Q: What is the target, and where does the binder sit?

A: The target is NMB0681, a putative sulfur carrier protein from Neisseria meningitidis serogroup B. The site spans a loop and neighbouring helices, mixing hydrophobic side chains with charged and polar ones. All structures here, and all verdicts on whether a change helps, harms or preserves binding, are computed rather than measured.

Q: The target sequence is: MNSETLDVTGLKCPLPILRAKKALAQMQQGDVLTVLATDGGAPGDFEAFCRQTGHVLLDASEQDGVFTLVVQHK

The starting minibinder, of 89 residues, is: SEEFLRTLFRKVEAQIERMERVGDPPALDRLLDAYIQFIETGYLLGEVVRDAARRGEASPSVLREYRRVFRRWRRALRRLYRVVLRAMQ

Computed backbone of the complex, before any changes:
Amino acid sequence: MNSETLDVTGLKCPLPILRAKKALAQMQQGDVLTVLATDGGAPGDFEAFCRQTGHVLLDASEQDGVFTLVVQHK
Amino acid sequence: SEEFLRTLFRKVEAQIERMERVGDPPALDRLLDAYIQFIETGYLLGEVVRDAARRGEASPSVLREYRRVFRRWRRALRRLYRVVLRAMQ
């Protein structure tokens, strides 16, 4: 299992999802991508993304305007 | 999945609509940032769709929708470029 962090702070919809999709395409089943985002829509977008693709949203938290979205590759 | 691709197309179209509404520019640094992000959207959308097509996960109707969205994005990008040029004068 590999772990990788993707910083998409400052980026607006749809770039956080596009970059996350690209990053996950280079990863293996069970690997974890931690996404840092500031777009207010990011938590909902990532919930829908994971539901629609089969990836697992392990955690979604916020501190000081930064969302941390933990995605496990299907 | 085709569901993801169609959701992605709707999100890109929302960004296109926001960019089409850019008229009198905001501060130049924010305009340039938005412009750069819009360019990247088109590049990454194409990568995602091409990857899906290689995997047999993009039906002809999804590919037609992609081409329509891409043409709209390209037209909006050309317009946004003119707004950027005006802001730099």
């Amino acid at each position: 299992m590999n772990s990788e962090t993707l910083d998409v702070t400052g980026l607006k919809c749809p770039l956080p999802i596009l970059r996350a999709k690209k990053a996950l395409a280079q990863m293996q089943q069970g690997d974890v991508l931690t996404v840092l985002a500031t777009d207010g829509g990011a938590p909902g977008d990532f919930e829908a993304f994971c539901r629609q693709t089969g990836h697992v949203l392990l955690d979604a938290s916020e501190q000081d305007g930064v969302f941390t979205l933990v995605v496990q590759h299907k | 999945s085709e569901e993801f691709l169609r959701t992605l197309f709707r999100k890109v179209e929302a960004q296109i609509e926001r960019m089409e509404r850019v008229g009198d520019p905001p501060a130049l640094d924010r305009l340039l940032d938005a412009y750069i992000q819009f360019i990247e959207t088109g590049y990454l959308l194409g990568e995602v769709v091409r990857d899906a097509a290689r995997r047999g996960e993009a039906s002809p109707s999804v590919l037609r929708e992609y081409r329509r969205v891409f043409r709209r994005w390209r037209r909006a990008l050309r317009r946004l470029y003119r707004v950027v040029l005006r802001a730099m004068q």

How do they meet?

A: On the binder's first helix, F4 lies against target I17, K21, F49 and T53, T7 hydrogen-bonds to target Q52, and K11 forms a salt bridge with target D45. On its second helix, Q37 hydrogen-bonds to the target loop's backbone, L44 touches target L18, and E40 and E47 pair with target R19 and K22 respectively.

Q: What do the binder substitutions D29E and L85R do?

A: This mutant is predicted to bind far better and becomes the incumbent, the design on which further substitutions are made. Neither position, in the second and third helices respectively, holds a steady target contact before or after. Binder R55 now approaches the like-charged target K21, so the contacts do not explain the gain.

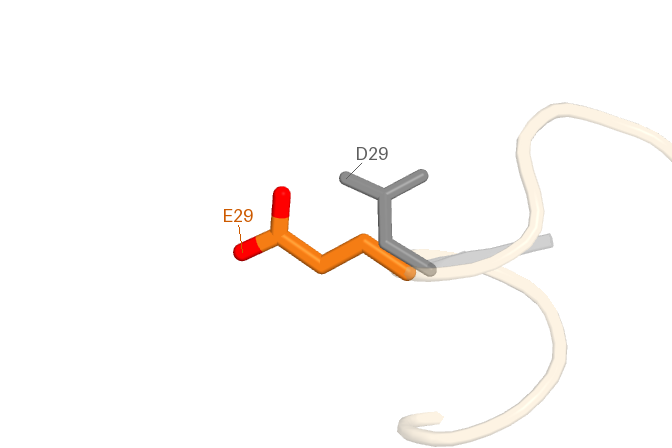
Binder D29E, with the old side chain gray and the new one orange; target residues, blue in close-ups, are too distant to appear. Here and below, any dashes link polar atoms that lie close in one sampled model; the text follows the consensus of the predictions, so the two can differ.

Q: What about Q37Y, T41L and L44D in the second helix?

A: The mutant underperforms badly in silico. In the incumbent, Q37 hydrogen-bonds to the backbone of target G10 and K12, T41 touches target P14, and L44 meets target L18 and R19. No reliable binding arrangement emerges afterwards. Losing the glutamine amide or placing a charge beside target L18 could each be costly.

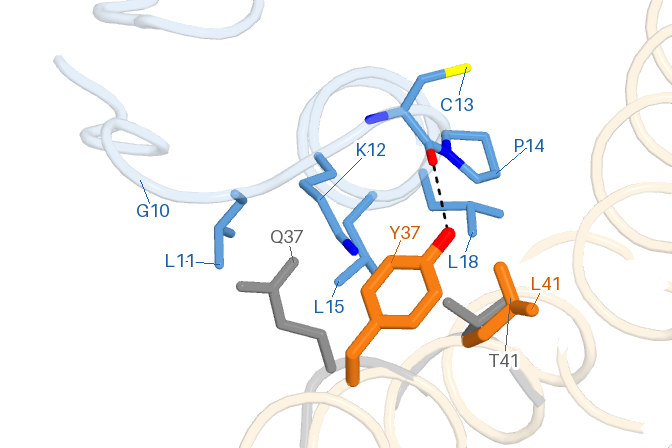
Binder Q37Y and T41L beside target G10 through L15 and L18.

Q: And T7Y, E40D and Y43D?

A: Predicted binding is far worse, and the binder's placement becomes uncertain. Binder T7 normally hydrogen-bonds to target Q52, while second-helix E40 reaches target L15 and R19, and Y43 grazes target K22. Aspartate keeps glutamate's charge but may be too short for that salt bridge, though its effect is not isolated.

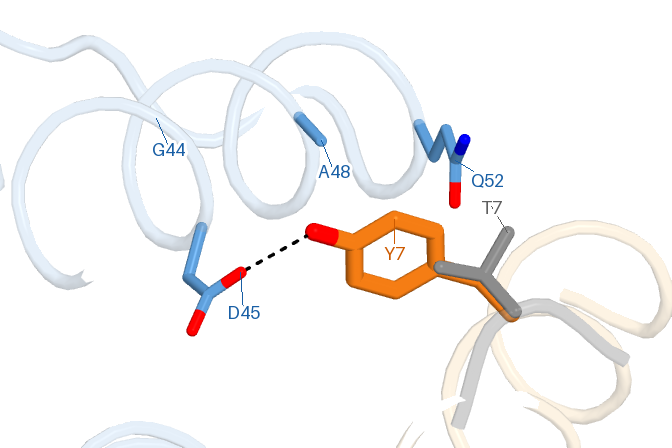
Binder T7Y with target G44, D45, A48 and Q52.

Q: How does P25S, in a loop, fare with I36L in the second helix?

A: It probably underperforms in silico, so the incumbent stays. Neither original residue has a steady partner. The binder now adopts a different pose, with S25 hydrogen-bonding to the backbone of target A25 and L36 touching target L18. New contacts need not mean a better interface when the pose changes with them.

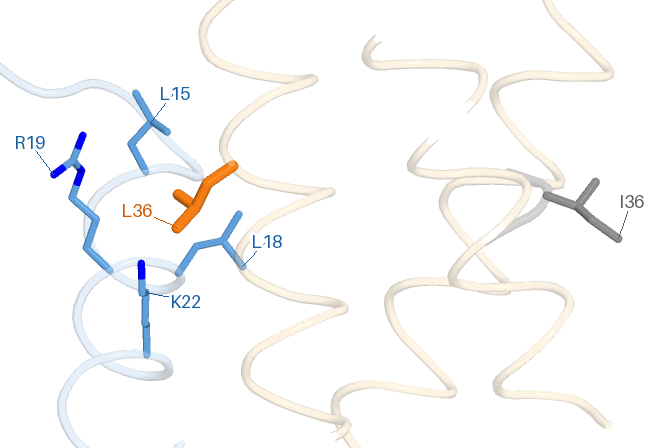
Binder I36L with target L15, L18, R19 and K22, the old binder overlaid on the new pose.

Q: Suppose P25S comes with A27S and I36R?

A: That mutant is predicted to bind far worse. None of these loop and second-helix positions steadily touches the target in the incumbent, and the mutant has no dependable pose, leaving the loss unexplained.

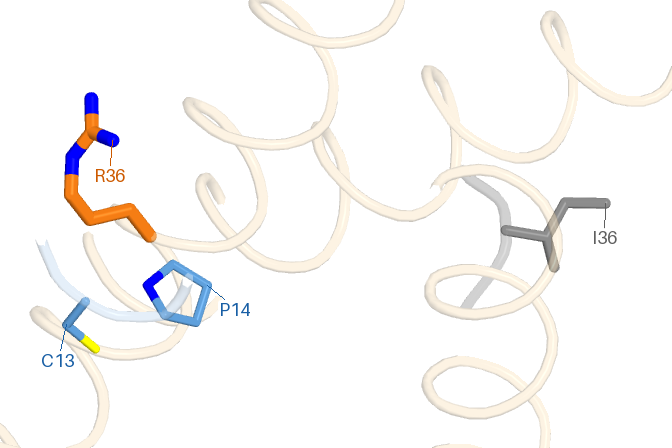
Binder I36R with target C13 and P14.

Q: What happens with Q15K and L45T?

A: The pair underperforms by a wide margin in silico. First-helix Q15 ordinarily rests on target P14, and second-helix L45 only brushes target L18. The replacements cannot be placed reliably. Extra positive charge near a lysine-rich site, or threonine's weaker preference for helices, might contribute.

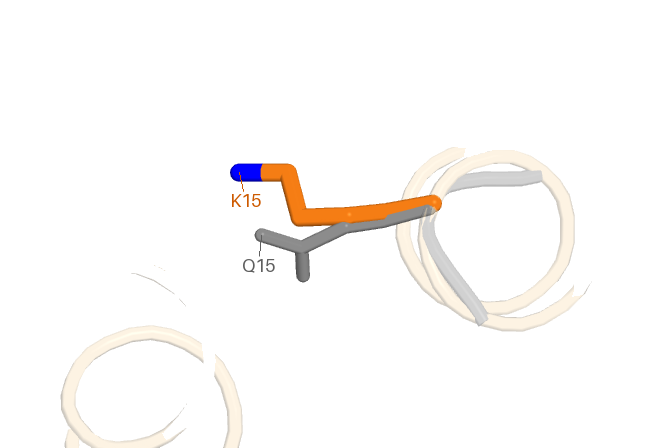
Binder Q15K, with no target residue in view.

Q: What of V12W, E40Q and L44W?

A: The prediction is far worse binding, with no trustworthy pose. First-helix V12 sits against target P14 in the incumbent, and L44 against target L18 and R19; tryptophans may crowd those spots. Glutamine at binder position 40 also removes the charge that pairs with target R19.

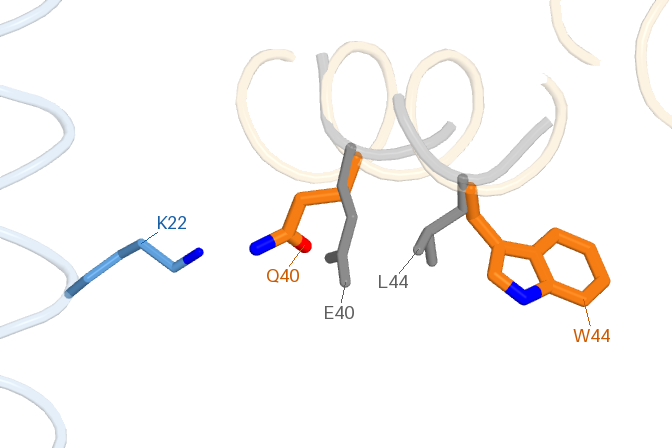
Binder L44W and E40Q with target K22.

Q: How about K11L, Q15F and T41L?

A: This mutant underperforms heavily in silico. The original residues gather around the target loop, K11 at target C13 and D45, and Q15 and T41 at target P14. All become more hydrophobic, yet no convincing complex results, which suggests that greasiness alone does not make a fit.

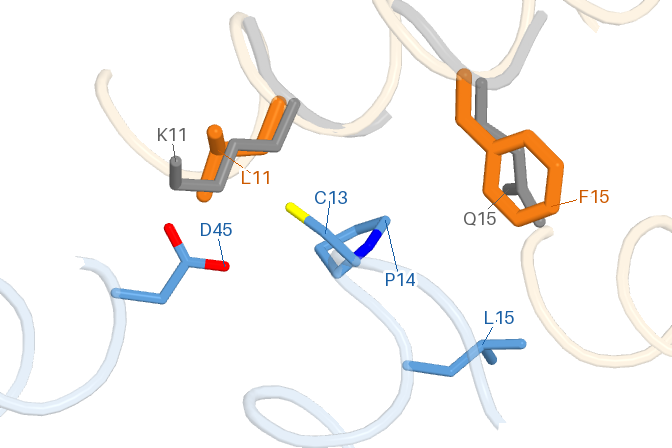
Binder K11L and Q15F with target C13, P14, L15 and D45.

Q: And E3Y, Q37W and L45K?

A: Together they are predicted to bind far worse. In the incumbent, first-helix E3 touches target Q52, Q37 holds the target loop, and L45 skims target L18. The new contacts are uncertain, but tryptophan cannot reproduce glutamine's hydrogen bonding, and lysine may put charge in a hydrophobic spot.

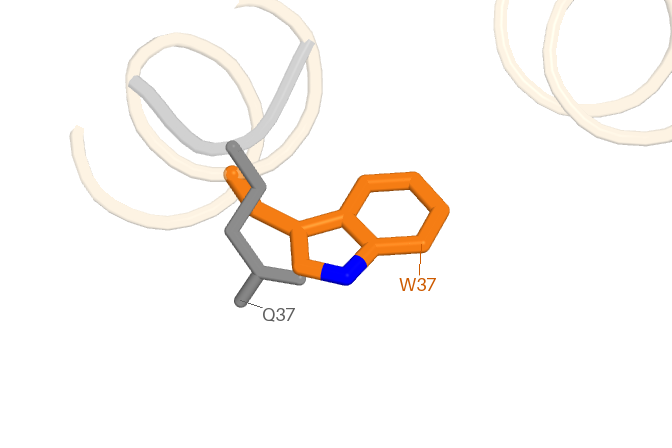
Binder Q37W, with no target residue in view.

Q: What do F4H and K11V do in the first helix?

A: They underperform severely in silico and leave the pose unresolved. Histidine is smaller and more polar than binder F4, so it may suit target I17 and F49 poorly. Valine cannot keep the salt bridge from binder K11 to target D45. Either could matter.

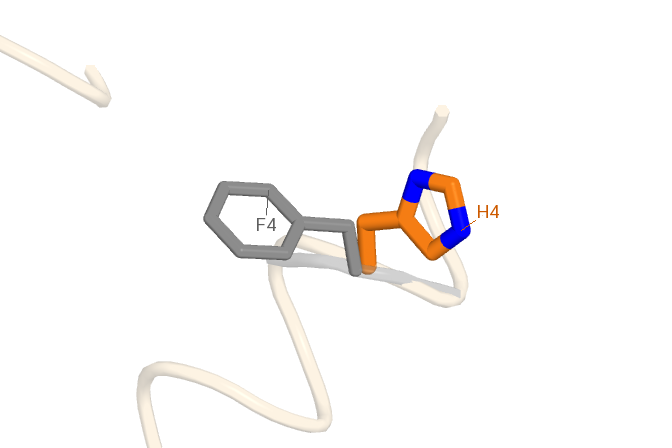
Binder F4H, shown without target residues.

Q: What about T7W and A76S?

A: The mutant is predicted to bind far better and becomes the incumbent. Where T7 hydrogen-bonds to target Q52, W7 spreads from the first helix across target I17, D45, A48 and F49. Binder F4 trades target I17 for Q52, and binder S1 loses its hydrogen bond to the Q52 backbone. Position 76, in the third helix, has no steady contact either way. Burial of the broad indole ring is the likely explanation, although the substitutions arrive together.

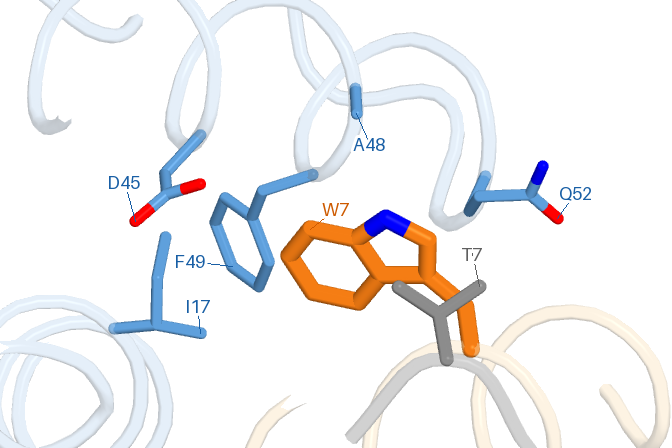
Binder T7W with target I17, D45, A48, F49 and Q52.

Q: How do A14G, A27S and D51E fare?

A: They slightly outperform the incumbent in silico, and all are carried forward. They lie in the first helix, a loop and the second helix respectively, without steady target contacts before or after. Binder R55 no longer sits close to target K21, which may ease a little repulsion.

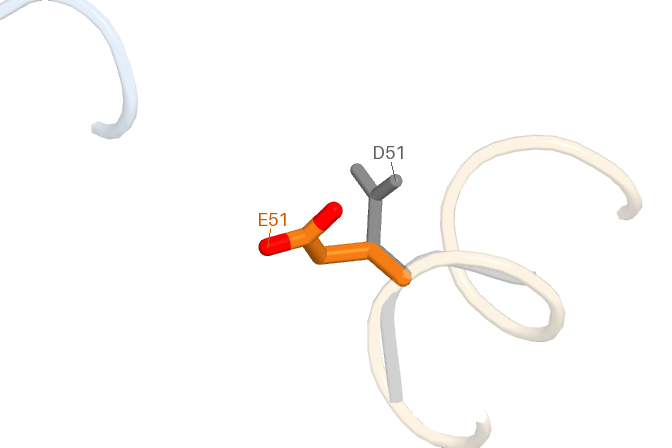
Binder D51E, with no target residue near enough to draw.

Q: What follows from Q37D, T41M and L44F?

A: Far worse predicted binding, with no reliable placement. Aspartate is shorter than binder Q37 and lacks its amide donor, so it may miss the backbone of target G10 and K12. The larger methionine and phenylalanine may also fit poorly where T41 and L44 meet target P14, L18 and R19.

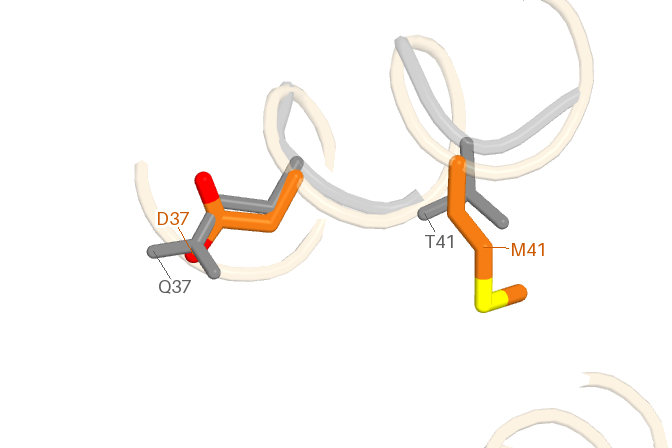
Binder Q37D and T41M, shown without target residues.

Q: And E3Q, W7M and Q37W?

A: This mutant falls far short, underperforming the incumbent in silico. Binder Q3 still touches target Q52. M7 reaches target I17 and Q52 but gives up D45, A48 and F49. W37 lies on target K12, P14 and L15, and hydrogen-bonds to the backbone of C13 instead of G10 and K12. Binder F4 also exchanges target Q52 and T53 for I17. The new contacts apparently do not repay those lost.

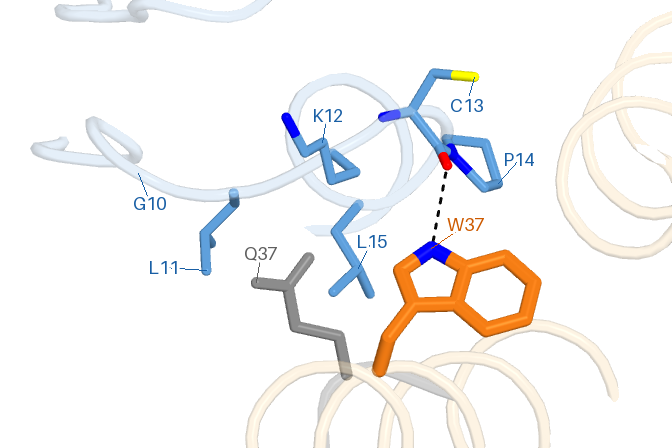
Binder Q37W beside target G10 through L15.

Q: What does W7T with K11A give?

A: It is predicted to bind far worse. T7 regains its hydrogen bond to target Q52, but the tryptophan's broad packing disappears. A11 only grazes target C13 and P14, with no bridge to D45. A new salt bridge from binder E3 to target R51 does not appear to compensate.

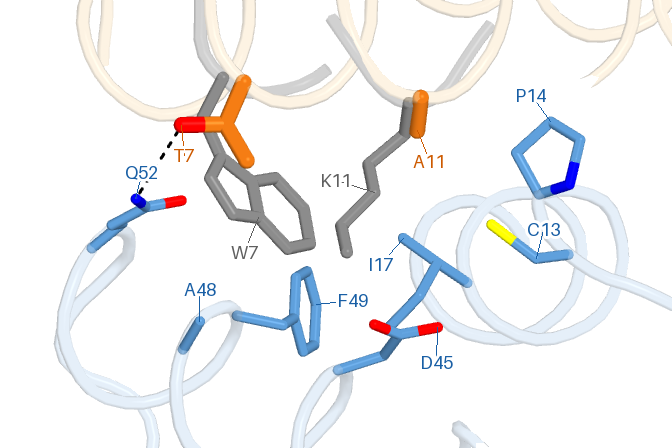
Binder W7T and K11A with target C13, P14, I17, D45, A48, F49 and Q52.

Q: What about K11M, T41A and R55E?

A: Predicted binding is about the same, and the incumbent stays. M11 swaps the salt bridge for packing against target P14, I17 and D45. A41 still touches target P14, and second-helix position 55 remains without a steady partner. Packing may therefore stand in for the lysine's charge, though the substitutions could offset one another.

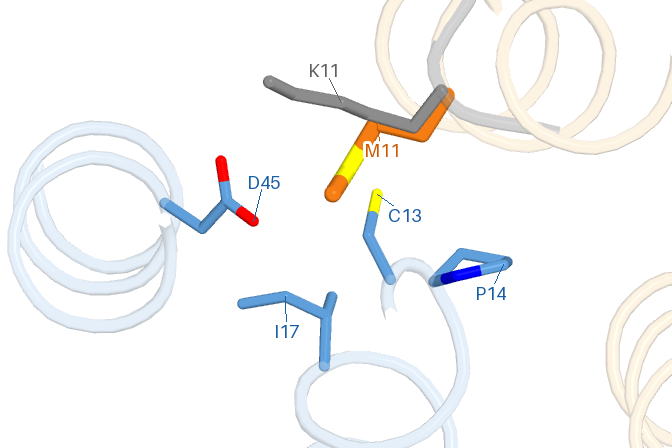
Binder K11M with target C13, P14, I17 and D45.

Q: And K11M paired with W7Y?

A: That mutant underperforms in silico. Y7 hydrogen-bonds to the backbone of target D45 and touches A48 and Q52, but loses I17 and F49. M11 again replaces the salt bridge with packing. Since K11M is tolerated in the previous mutant, the smaller ring is the likelier cause.

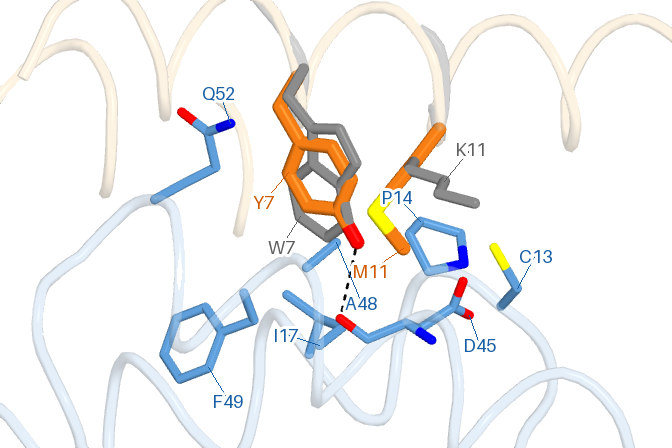
Binder W7Y and K11M with target C13, P14, I17, D45, A48, F49 and Q52.

Q: How do F4Q, E47W and V48T perform?

A: They are predicted to bind far worse, and no clear pose emerges. The binder loses the ring lying on target K21, F49, Q52 and T53, along with the charge pairing with target K22. Second-helix V48, which rests against target K21, becomes more polar. Their separate effects are unknown.

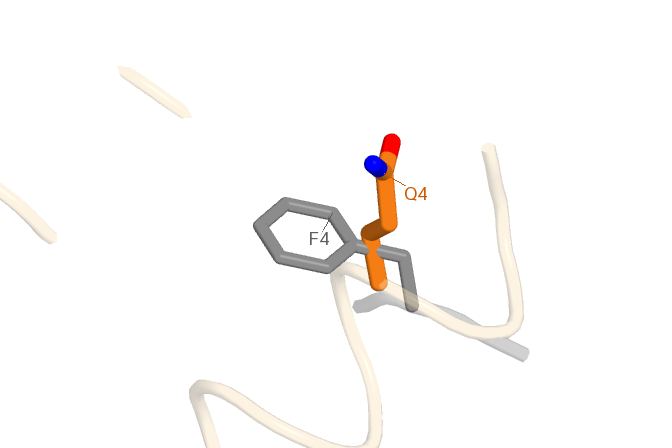
Binder F4Q, with no target residue in view.

Q: What of I39V, V48I and F70R?

A: The mutant roughly matches the incumbent in silico and is not kept. I48 extends valine's contact with target K21 to L18 and K22, while binder K11 loses target C13. Positions 39 and 70, in the second and third helices, have no steady target contact in either form.

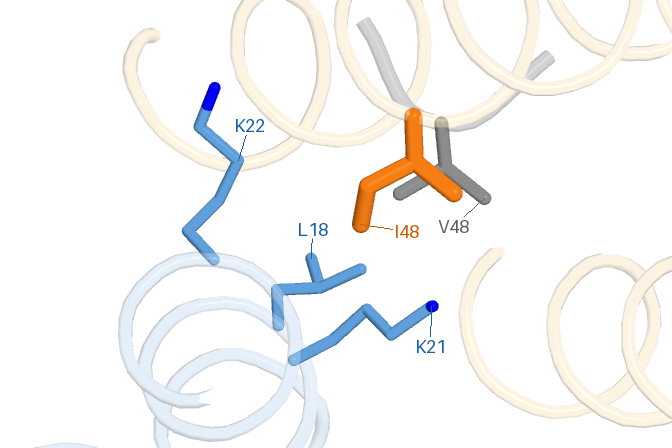
Binder V48I with target L18, K21 and K22.

Q: Which design comes out best?

A: The incumbent carrying T7W, A14G, A27S, D29E, D51E, A76S and L85R. It is predicted to bind far better than the start, with a confidently modelled interface.

Its sequence is: SEEFLRWLFRKVEGQIERMERVGDPPSLERLLDAYIQFIETGYLLGEVVREAARRGEASPSVLREYRRVFRRWRRSLRRLYRVVRRAMQ

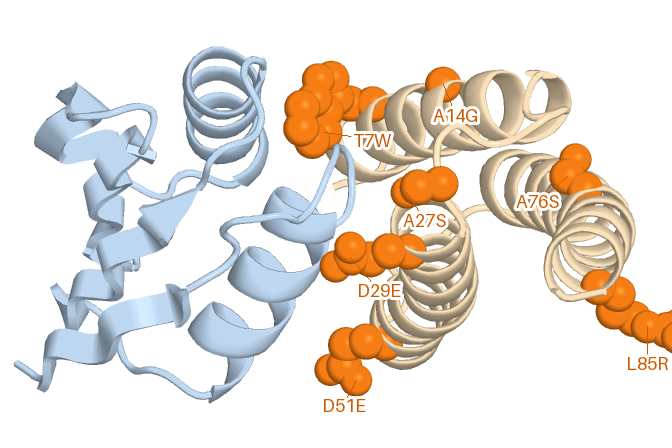
The final complex, with the target pale blue, the binder pale orange and side chains that differ from the start as orange spheres.

Q: What does this target want from a binder?

A: On the first helix, the predictions favor aromatic packing around target F49, from F4 and W7. Tryptophan also reaches target I17, D45 and A48, and designs with threonine, methionine or tyrosine there all fare worse, though always alongside other substitutions. Position 11 seems to want a long side chain, either lysine to pair with target D45 or methionine to pack beside it. Binder L8 covers target L18, Q15 meets target P14, and R18 hydrogen-bonds to the backbone of target C13.

On the second helix, they favor Q37 for the target loop's backbone, a small residue at 41 against target P14, leucine at 44 over target L18, and valine or isoleucine at 48. Glutamates at 40 and 47 complement target R19 and K22.

The predictions disfavor combinations that remove the aromatic rings, replace Q37, disturb those glutamates, or add bulk at 41 and 44. Positions away from the interface also deserve attention, since substitutions there can shift predicted binding greatly in either direction.